Nanobody variants against a bacterial tautomerase

The surface covered by this nanobody lay on a tautomerase enzyme from Pseudomonadota. It was made of helices and neighbouring loops, with aliphatic side chains set among small polar residues and acidic groups.

Target sequence: MPITLTIPDGLLSPTAQAEAFAALTEAVLEVSGLNGNAFMTSNVVGSINVLPREHVLVAGKPAQAAFVELKLPEIALATPEAKRTFIEKATDVVERAAGGRLQRDHIWSNIVYAPDGAWGIAGRSYDNGDLISAITGSAA

Starting nanobody: QLQLVESGGGLVQAGGSMRLSCAASRNVKLIYTGWHRQAPGKQRELVAKIILGKISYADSVKGRFTISRDNTKNTVYLQMNSLKVEDTAVYYCAAIELGFFALYWGQGTQVTVSS

Structure prediction before any mutation:
């Protein structure tokens, strides 16, 4: 379940970046109700993309902004309430990490879904049933 | 929060039958329901499951156990026939609710098969 955090250089210290990403990871697990699940914990992955300041744009101009993207299989966070809960938590994480240097209305969070069977781990395609089997087979 | 309540366990003679029930506390759509068991000193193991309507069984219970679901009662059943002493375990119900993708477990019910 890849998470991408995209920020301009200088917005977050390296320590704040790491802490923000760890908090985003915990938000995915918490909203999913899968805290401590071994399969899920190993598969909440992602990247921090630190761009030159001039390459982070709002309305076509350089600006302080942050972008969070979460990629999910279609069965995860499937209700409007679950989506809203994650988006609110993700926004809170980034806002706190910026320590007042970033306005909340400059934080965008998106959820992007892969269709059934389009989820690959270690060269294996997982359909929705395969993902559920992997989650239920993990020791807590 | 979803709660799962198991019932139907107890003492039964080898070769006998027993039906376990697992009732969900809310009328919700479940994408997973399953029965797991844990014998003394052993790890919890899958017995039977329904994933997105597809039923499957552990090899050790195929032909003897039947999982079924009554959506009108929000209840999952495990019919256990031709019981053996090695079927003695605590049986747990598990479910995943559509939406938050949360995995829930019941408290467990003891099944004891005597020879």
């Amino acid at each position: 379940m890849p998470i991408t955090l995209t920020i301009p250089d200088g917005l977050l210290s390296p320590t704040a970046q790491a802490e923000a990403f760890a908090a985003l990871t915990e938000a995915v697990l918490e909203v999913s109700g899968l805290n401590g699940n071994a399969f899920m914990t190993s598969n909440v992955v992602g990247s921090i993309n630190v761009l030159p300041r001039e390459h982070v744009l709002v309305a076509g101009k350089p600006a302080q902004a942050a972008f969070v993207e979460l990629k999910l299989p279609e069965i995860a966070l499937a209700t409007p309430e679950a989506k809203r809960t994650f988006i609110e938590k993700a926004t809170d994480v980034v806002e706190r990490a910026a320590g007042g240097r970033l306005q909340r209305d400059h934080i965008w969070s998106n959820i992007v879904y892969a269709p059934d069977g389009a989820w690959g781990i270690a060269g294996r395609s997982y359909d929705n049933g395969d993902l559920i089997s992997a989650i239920t087979g993990s020791a807590a | 929060q979803l709660q799962l309540v198991e019932s139907g366990g107890g003492l039964v003679q080898a070769g006998g039958s027993m039906r376990l029930s697992c009732a969900a506390s809310r009328n919700v759509k479940l994408i997973y329901t399953g029965w797991h068991r844990q014998a003394p000193g052993k790890q919890r193991e899958l017995v039977a499951k329904i994933i997105l309507g597809k039923i499957s069984y552990a090899d050790s219970v195929k032909g003897r156990f039947t999982i079924s679901r009554d959506n009108t009662k929000n209840t999952v059943y495990l019919q256990m026939n031709s019981l053996k002493v090695e079927d003695t375990a605590v049986y747990y119900c598990a479910a995943i609710e559509l939406g938050f993708f949360a995995l829930y477990w019941g408290q467990g019910t003891q099944v004891t098969v005597s020879s």

All structures and binding outcomes here were computed, and none was measured in an experiment. Residues were numbered sequentially along each chain, not by an antibody scheme. Each mutant was made from the incumbent, the best design up to that point.

1. The mutant with histidine in place of Leu52 was set against the starting design, and its predicted binding was inferior. In CDR2, the leucine had rested against target Asn128 and Ile132. With histidine, no reliable binding pose emerged, perhaps because a polar ring was a poor partner for isoleucine.

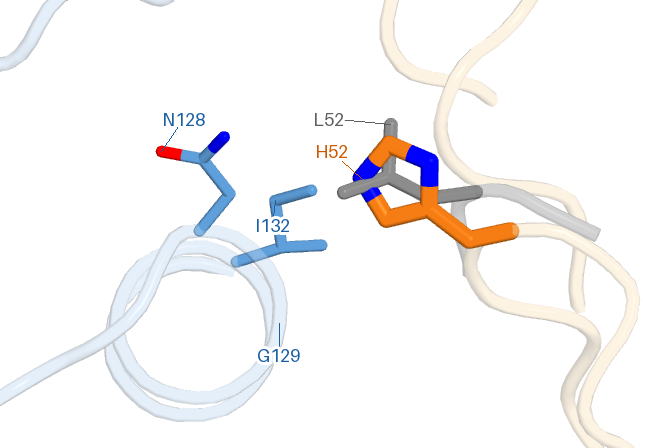
Histidine in place of Leu52 near target Asn128, Gly129 and Ile132, with the old side chain gray, the new one orange and the target blue. These views use one predicted model apiece and draw its polar contacts as dashes; the text follows the consensus of the predictions, so the two can differ.

2. Histidine in place of Gly99 brought a predicted gain in complex formation. This CDR3 glycine had made backbone hydrogen bonds to target Leu77 and Ala78, whereas histidine held no consistent contact. The nanobody shifted, bringing its Ile51 onto target Asn128 and its Leu52 onto target Glu74 and Ile75, while giving up contacts with target Gly129, Ser133 and Thr136. The benefit may have come from this repositioning. The mutant became the incumbent.

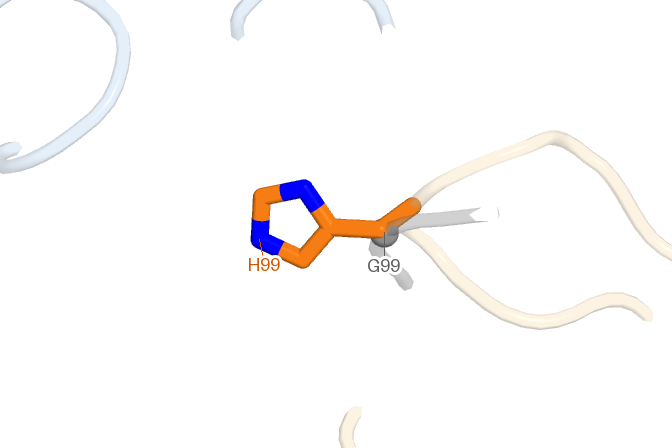
Histidine in place of Gly99, with the old binder laid onto the new pose.

3. Phenylalanine in place of Leu52 ranked far below the incumbent in predicted binding. Leucine had lain against target Glu74 and Ile75, and the mutant could not be placed with confidence. Since phenylalanine is also hydrophobic, size and shape probably mattered here.

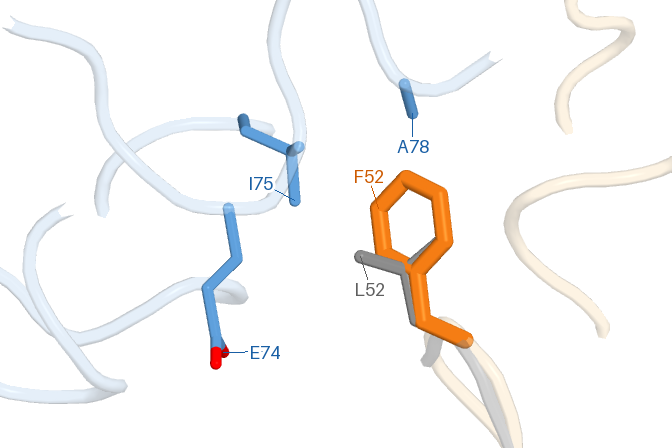
Phenylalanine in place of Leu52, laid onto the earlier pose beside target Glu74, Ile75 and Ala78.

4. With valine in place of Ile96, predicted binding went up. This CDR3 isoleucine had only grazed target Ile132 and Thr136, but valine settled against both. Binder Ile31, Phe101 and Leu103 also gained contacts with target Ile75, Ile132 and Thr136, respectively. Removing one carbon may have let the loops sit closer. The mutation was carried forward.

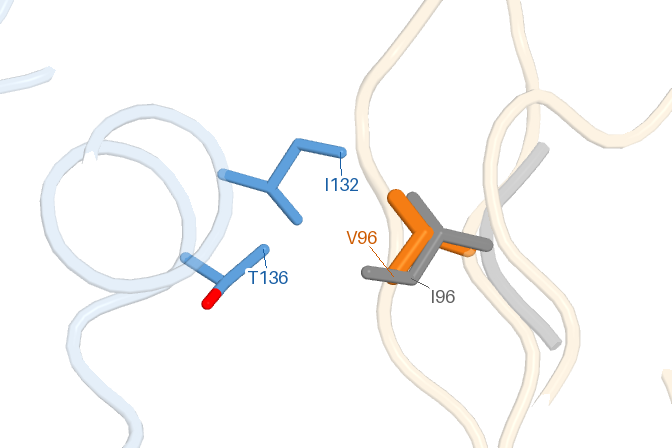
Valine in place of Ile96, beside target Ile132 and Thr136.

5. Tyrosine in place of Phe100 left modelled target engagement comparable to the incumbent's. Either ring at this CDR3 position lay on target Gly33, whose lack of a side chain leaves the backbone accessible. The added hydroxyl apparently offered little, and phenylalanine stayed.

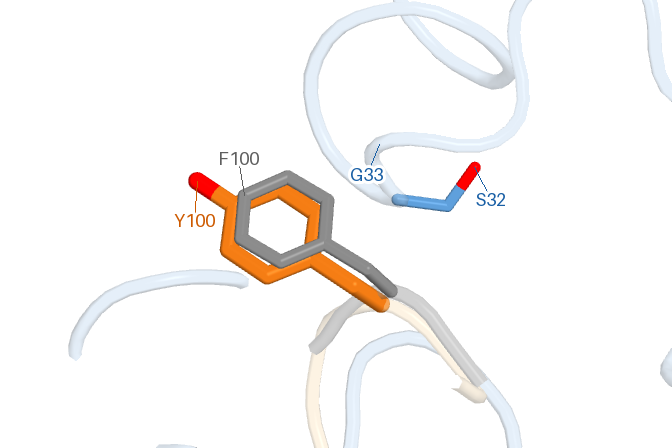
Tyrosine in place of Phe100, beside target Ser32 and Gly33.

6. For the mutant carrying tyrosine in place of His99 and methionine in place of Phe100, predicted association was on par with the incumbent. Tyrosine leaned on target Ser32 and Gly33, which histidine had only brushed. Methionine kept the contact with target Gly33 and added a backbone hydrogen bond to target Ser32, but binder Leu103 lost target Thr136. Gains and losses may have cancelled, and neither mutation was kept.

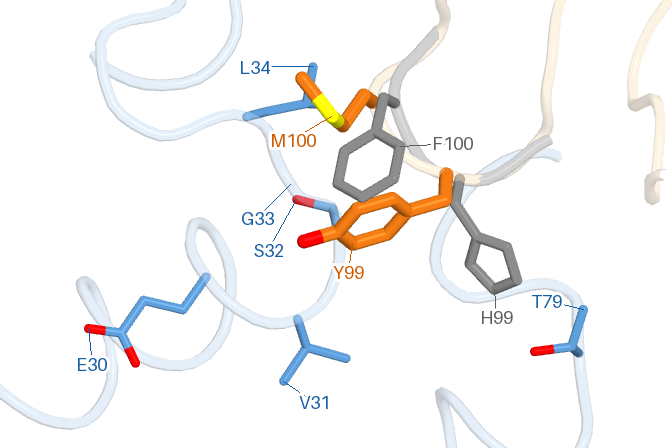
Tyrosine in place of His99 and methionine in place of Phe100, near target Glu30 through Leu34 and Thr79.

7. Set against the incumbent, the mutant with serine in place of Ile51 and leucine in place of Val96 was far inferior in predicted binding. The CDR2 isoleucine had covered target Asn128 and Ile132, whereas serine scarcely reached target Gly129 and Ile132. The new leucine kept target Ile132 but not Thr136. The pose moved, restoring some starting contacts but separating binder Leu52 from target Glu74 and Ile75 and breaking the salt bridge from binder Lys54 to target Asp116. Neither mutation could be blamed alone.

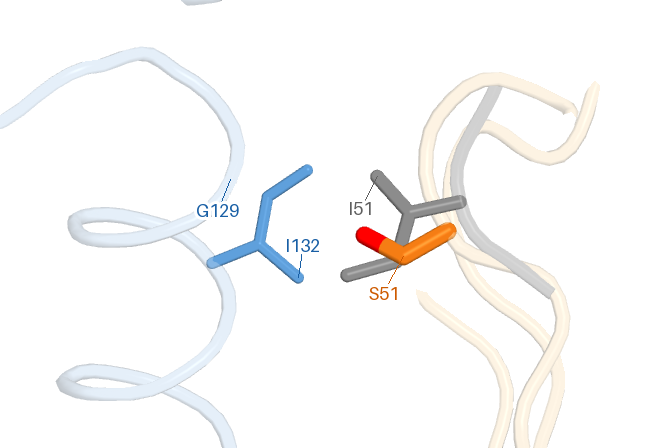
Serine in place of Ile51 near target Gly129 and Ile132, with the old binder laid onto the new pose.

8. Glutamine in place of Phe100 caused a large predicted loss in complex formation. The ring had covered target Gly33, and with glutamine no dependable pose was found. Since tyrosine had been tolerated, as had methionine in a double mutant, the position seemed to need a large, mostly nonpolar side chain.

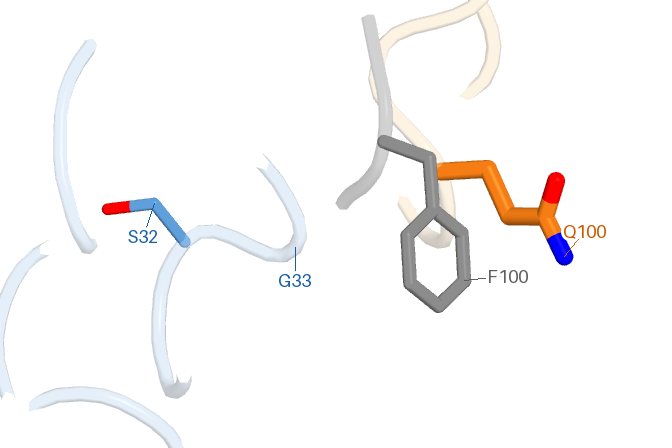
Glutamine in place of Phe100, laid onto the earlier pose beside target Ser32 and Gly33.

9. Glycine in place of His99 fell below the incumbent in computed binding. Histidine had lightly touched target Ser32, Gly33 and Thr79; glycine only skimmed the serine, and binder Val96 and Phe101 both lost their packing with target Ile132. Glycine's flexibility may have loosened CDR3.

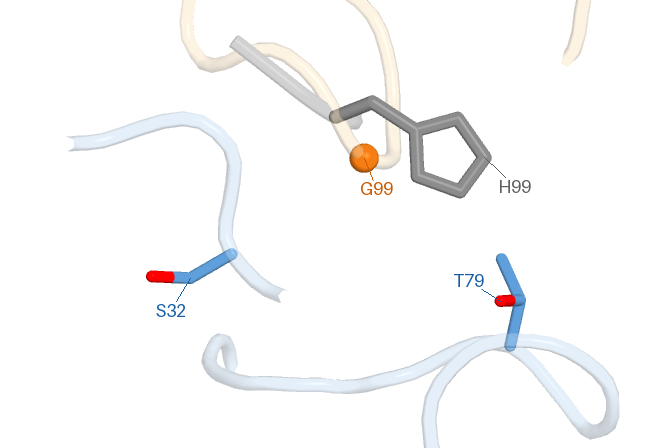
Glycine in place of His99, near target Ser32 and Thr79.

10. With asparagine in place of Leu52 and phenylalanine in place of Lys54, predicted binding went down sharply. These CDR2 mutations removed both the leucine lying on target Glu74 and Ile75 and the positive charge paired with target Asp116. No trustworthy pose remained, and the two effects could not be separated.

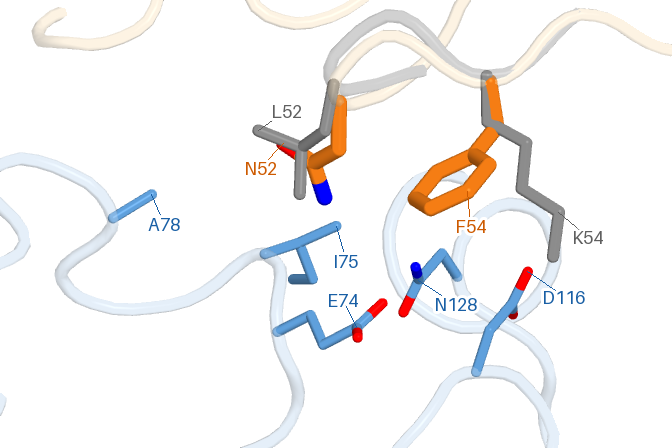
Asparagine in place of Leu52 and phenylalanine in place of Lys54, laid onto the earlier pose near target Glu74, Ile75 and Asp116.

11. Tyrosine in place of Ile31 greatly reduced modelled engagement relative to the incumbent. This CDR1 isoleucine had bridged target Ile75 and Ile132. Tyrosine met target Ala78 instead, and binder Phe101 also lost target Ile132. The ring was probably too bulky for the space between the target's two isoleucines.

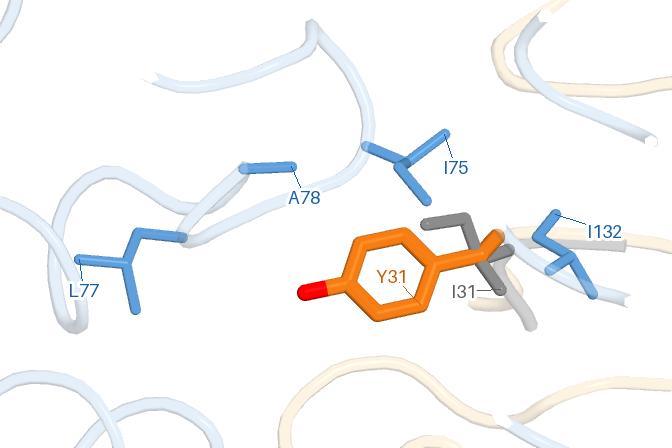
Tyrosine in place of Ile31, among target Ile75, Leu77, Ala78 and Ile132.

12. For the mutant carrying methionine in place of Phe101, predicted association was disfavored relative to the incumbent. The CDR3 ring had spanned a hydrophobic cluster of target Leu34, Ile75, Ile132 and Ile135. Methionine reached only Leu34 and Ile135 of that cluster, suggesting that a slender chain could not fill it.

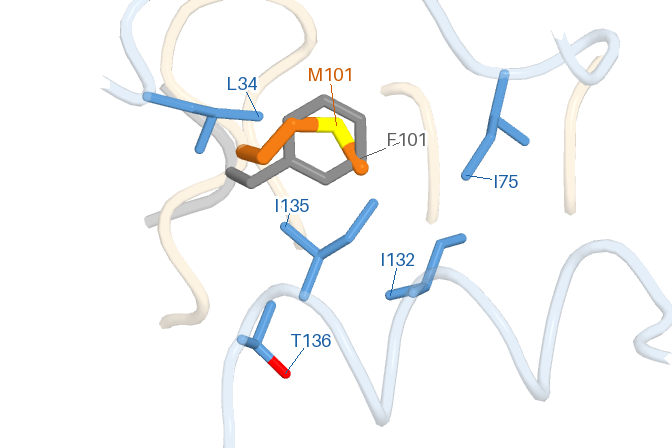
Methionine in place of Phe101, among target Leu34, Ile75, Ile132 and Ile135.

13. The mutant with methionine in place of Ile51 and glutamine in place of Phe100 was compared with the incumbent, and its predicted binding was far inferior. The original residues had contacted target Asn128 and Ile132, and target Gly33, respectively; the mutant had no convincing pose. Glutamine alone had already been very damaging, so methionine's effect remained unknown.

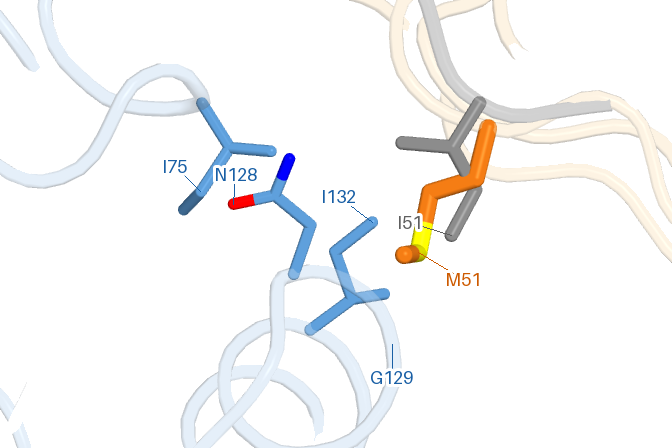
Methionine in place of Ile51, laid onto the earlier pose near target Ile75, Asn128 and Ile132.

14. Glutamine in place of Ile51 together with leucine in place of Val96 brought a large predicted loss in complex formation. Both original residues had pressed on target Ile132, and the mutant could not be reliably positioned. Added polarity at one site, added bulk at the other, or both may have spoiled that fit.

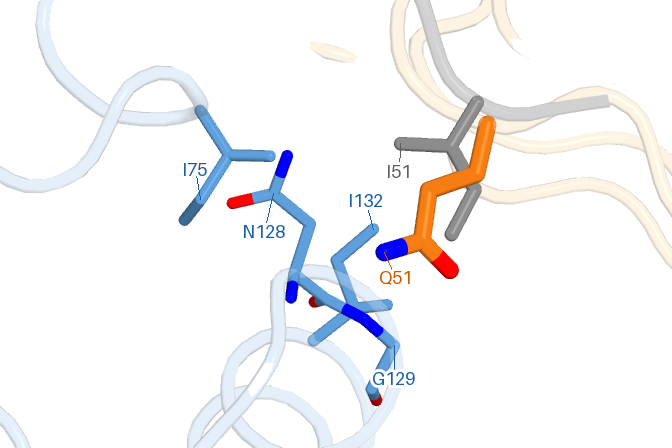
Glutamine in place of Ile51, laid onto the earlier pose near target Ile75, Asn128 and Ile132.

15. Phenylalanine in place of Tyr32 together with glycine in place of Leu98 ranked far above the incumbent in predicted binding. In CDR1, phenylalanine kept tyrosine's contact with target Ile132 and added target Ala140. In CDR3, leucine's packing against target Thr79 gave way to a backbone hydrogen bond with target Ala78, perhaps because glycine allowed a closer approach. Binder Lys29 now met target Thr79 and hydrogen-bonded to the backbone of target Ala78, as framework His36 did to that of target Ala139, although binder Val96 lost its packing with target Ile132 and Thr136. Neither mutation was tried alone, and both were kept.

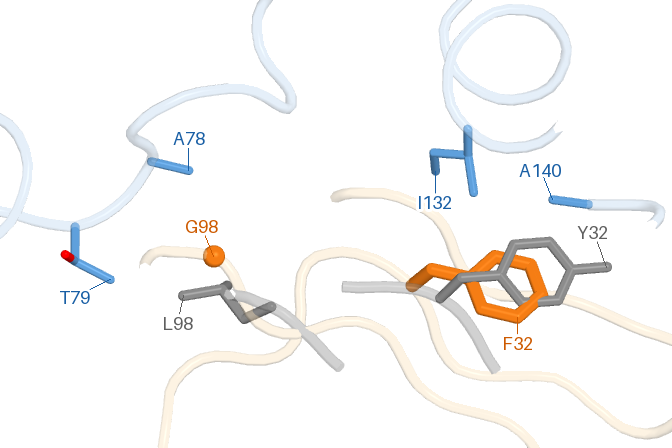
Phenylalanine in place of Tyr32 and glycine in place of Leu98, near target Ala78, Thr79, Ile132 and Ala140.

This last mutant was the best overall, with predicted binding far better than the start and a confidently modelled interface. It carried four new residues: Phe32, Val96, Gly98 and His99.

Final nanobody: QLQLVESGGGLVQAGGSMRLSCAASRNVKLIFTGWHRQAPGKQRELVAKIILGKISYADSVKGRFTISRDNTKNTVYLQMNSLKVEDTAVYYCAAVEGHFFALYWGQGTQVTVSS

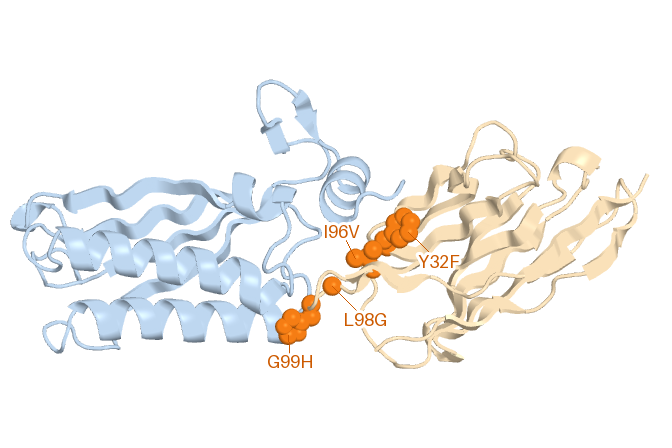
The whole final complex, with the target pale blue, the binder pale orange and the side chains that differ from the start as orange spheres.

The predictions favored a binder that closely covered the hydrophobic patch of target Leu34, Ile75, Ile132 and Ile135. On the nanobody, that meant a broad aromatic ring at 101, branched aliphatic side chains at 31 and 52, and probably isoleucine at 51, although that position was changed only in double mutants. Around this core, they favored a large, mostly nonpolar residue at 100 over target Gly33, compact valine at 96, histidine over glycine at 99, and the pairing of Phe32 with Gly98. Hydrogen bonds to the target backbone and the salt bridge from binder Lys54 to target Asp116 completed the modelled interface. The changes to avoid in the binder were bulky rings at 31 or 52, a polar amide at 100, and a slimmer side chain at 101.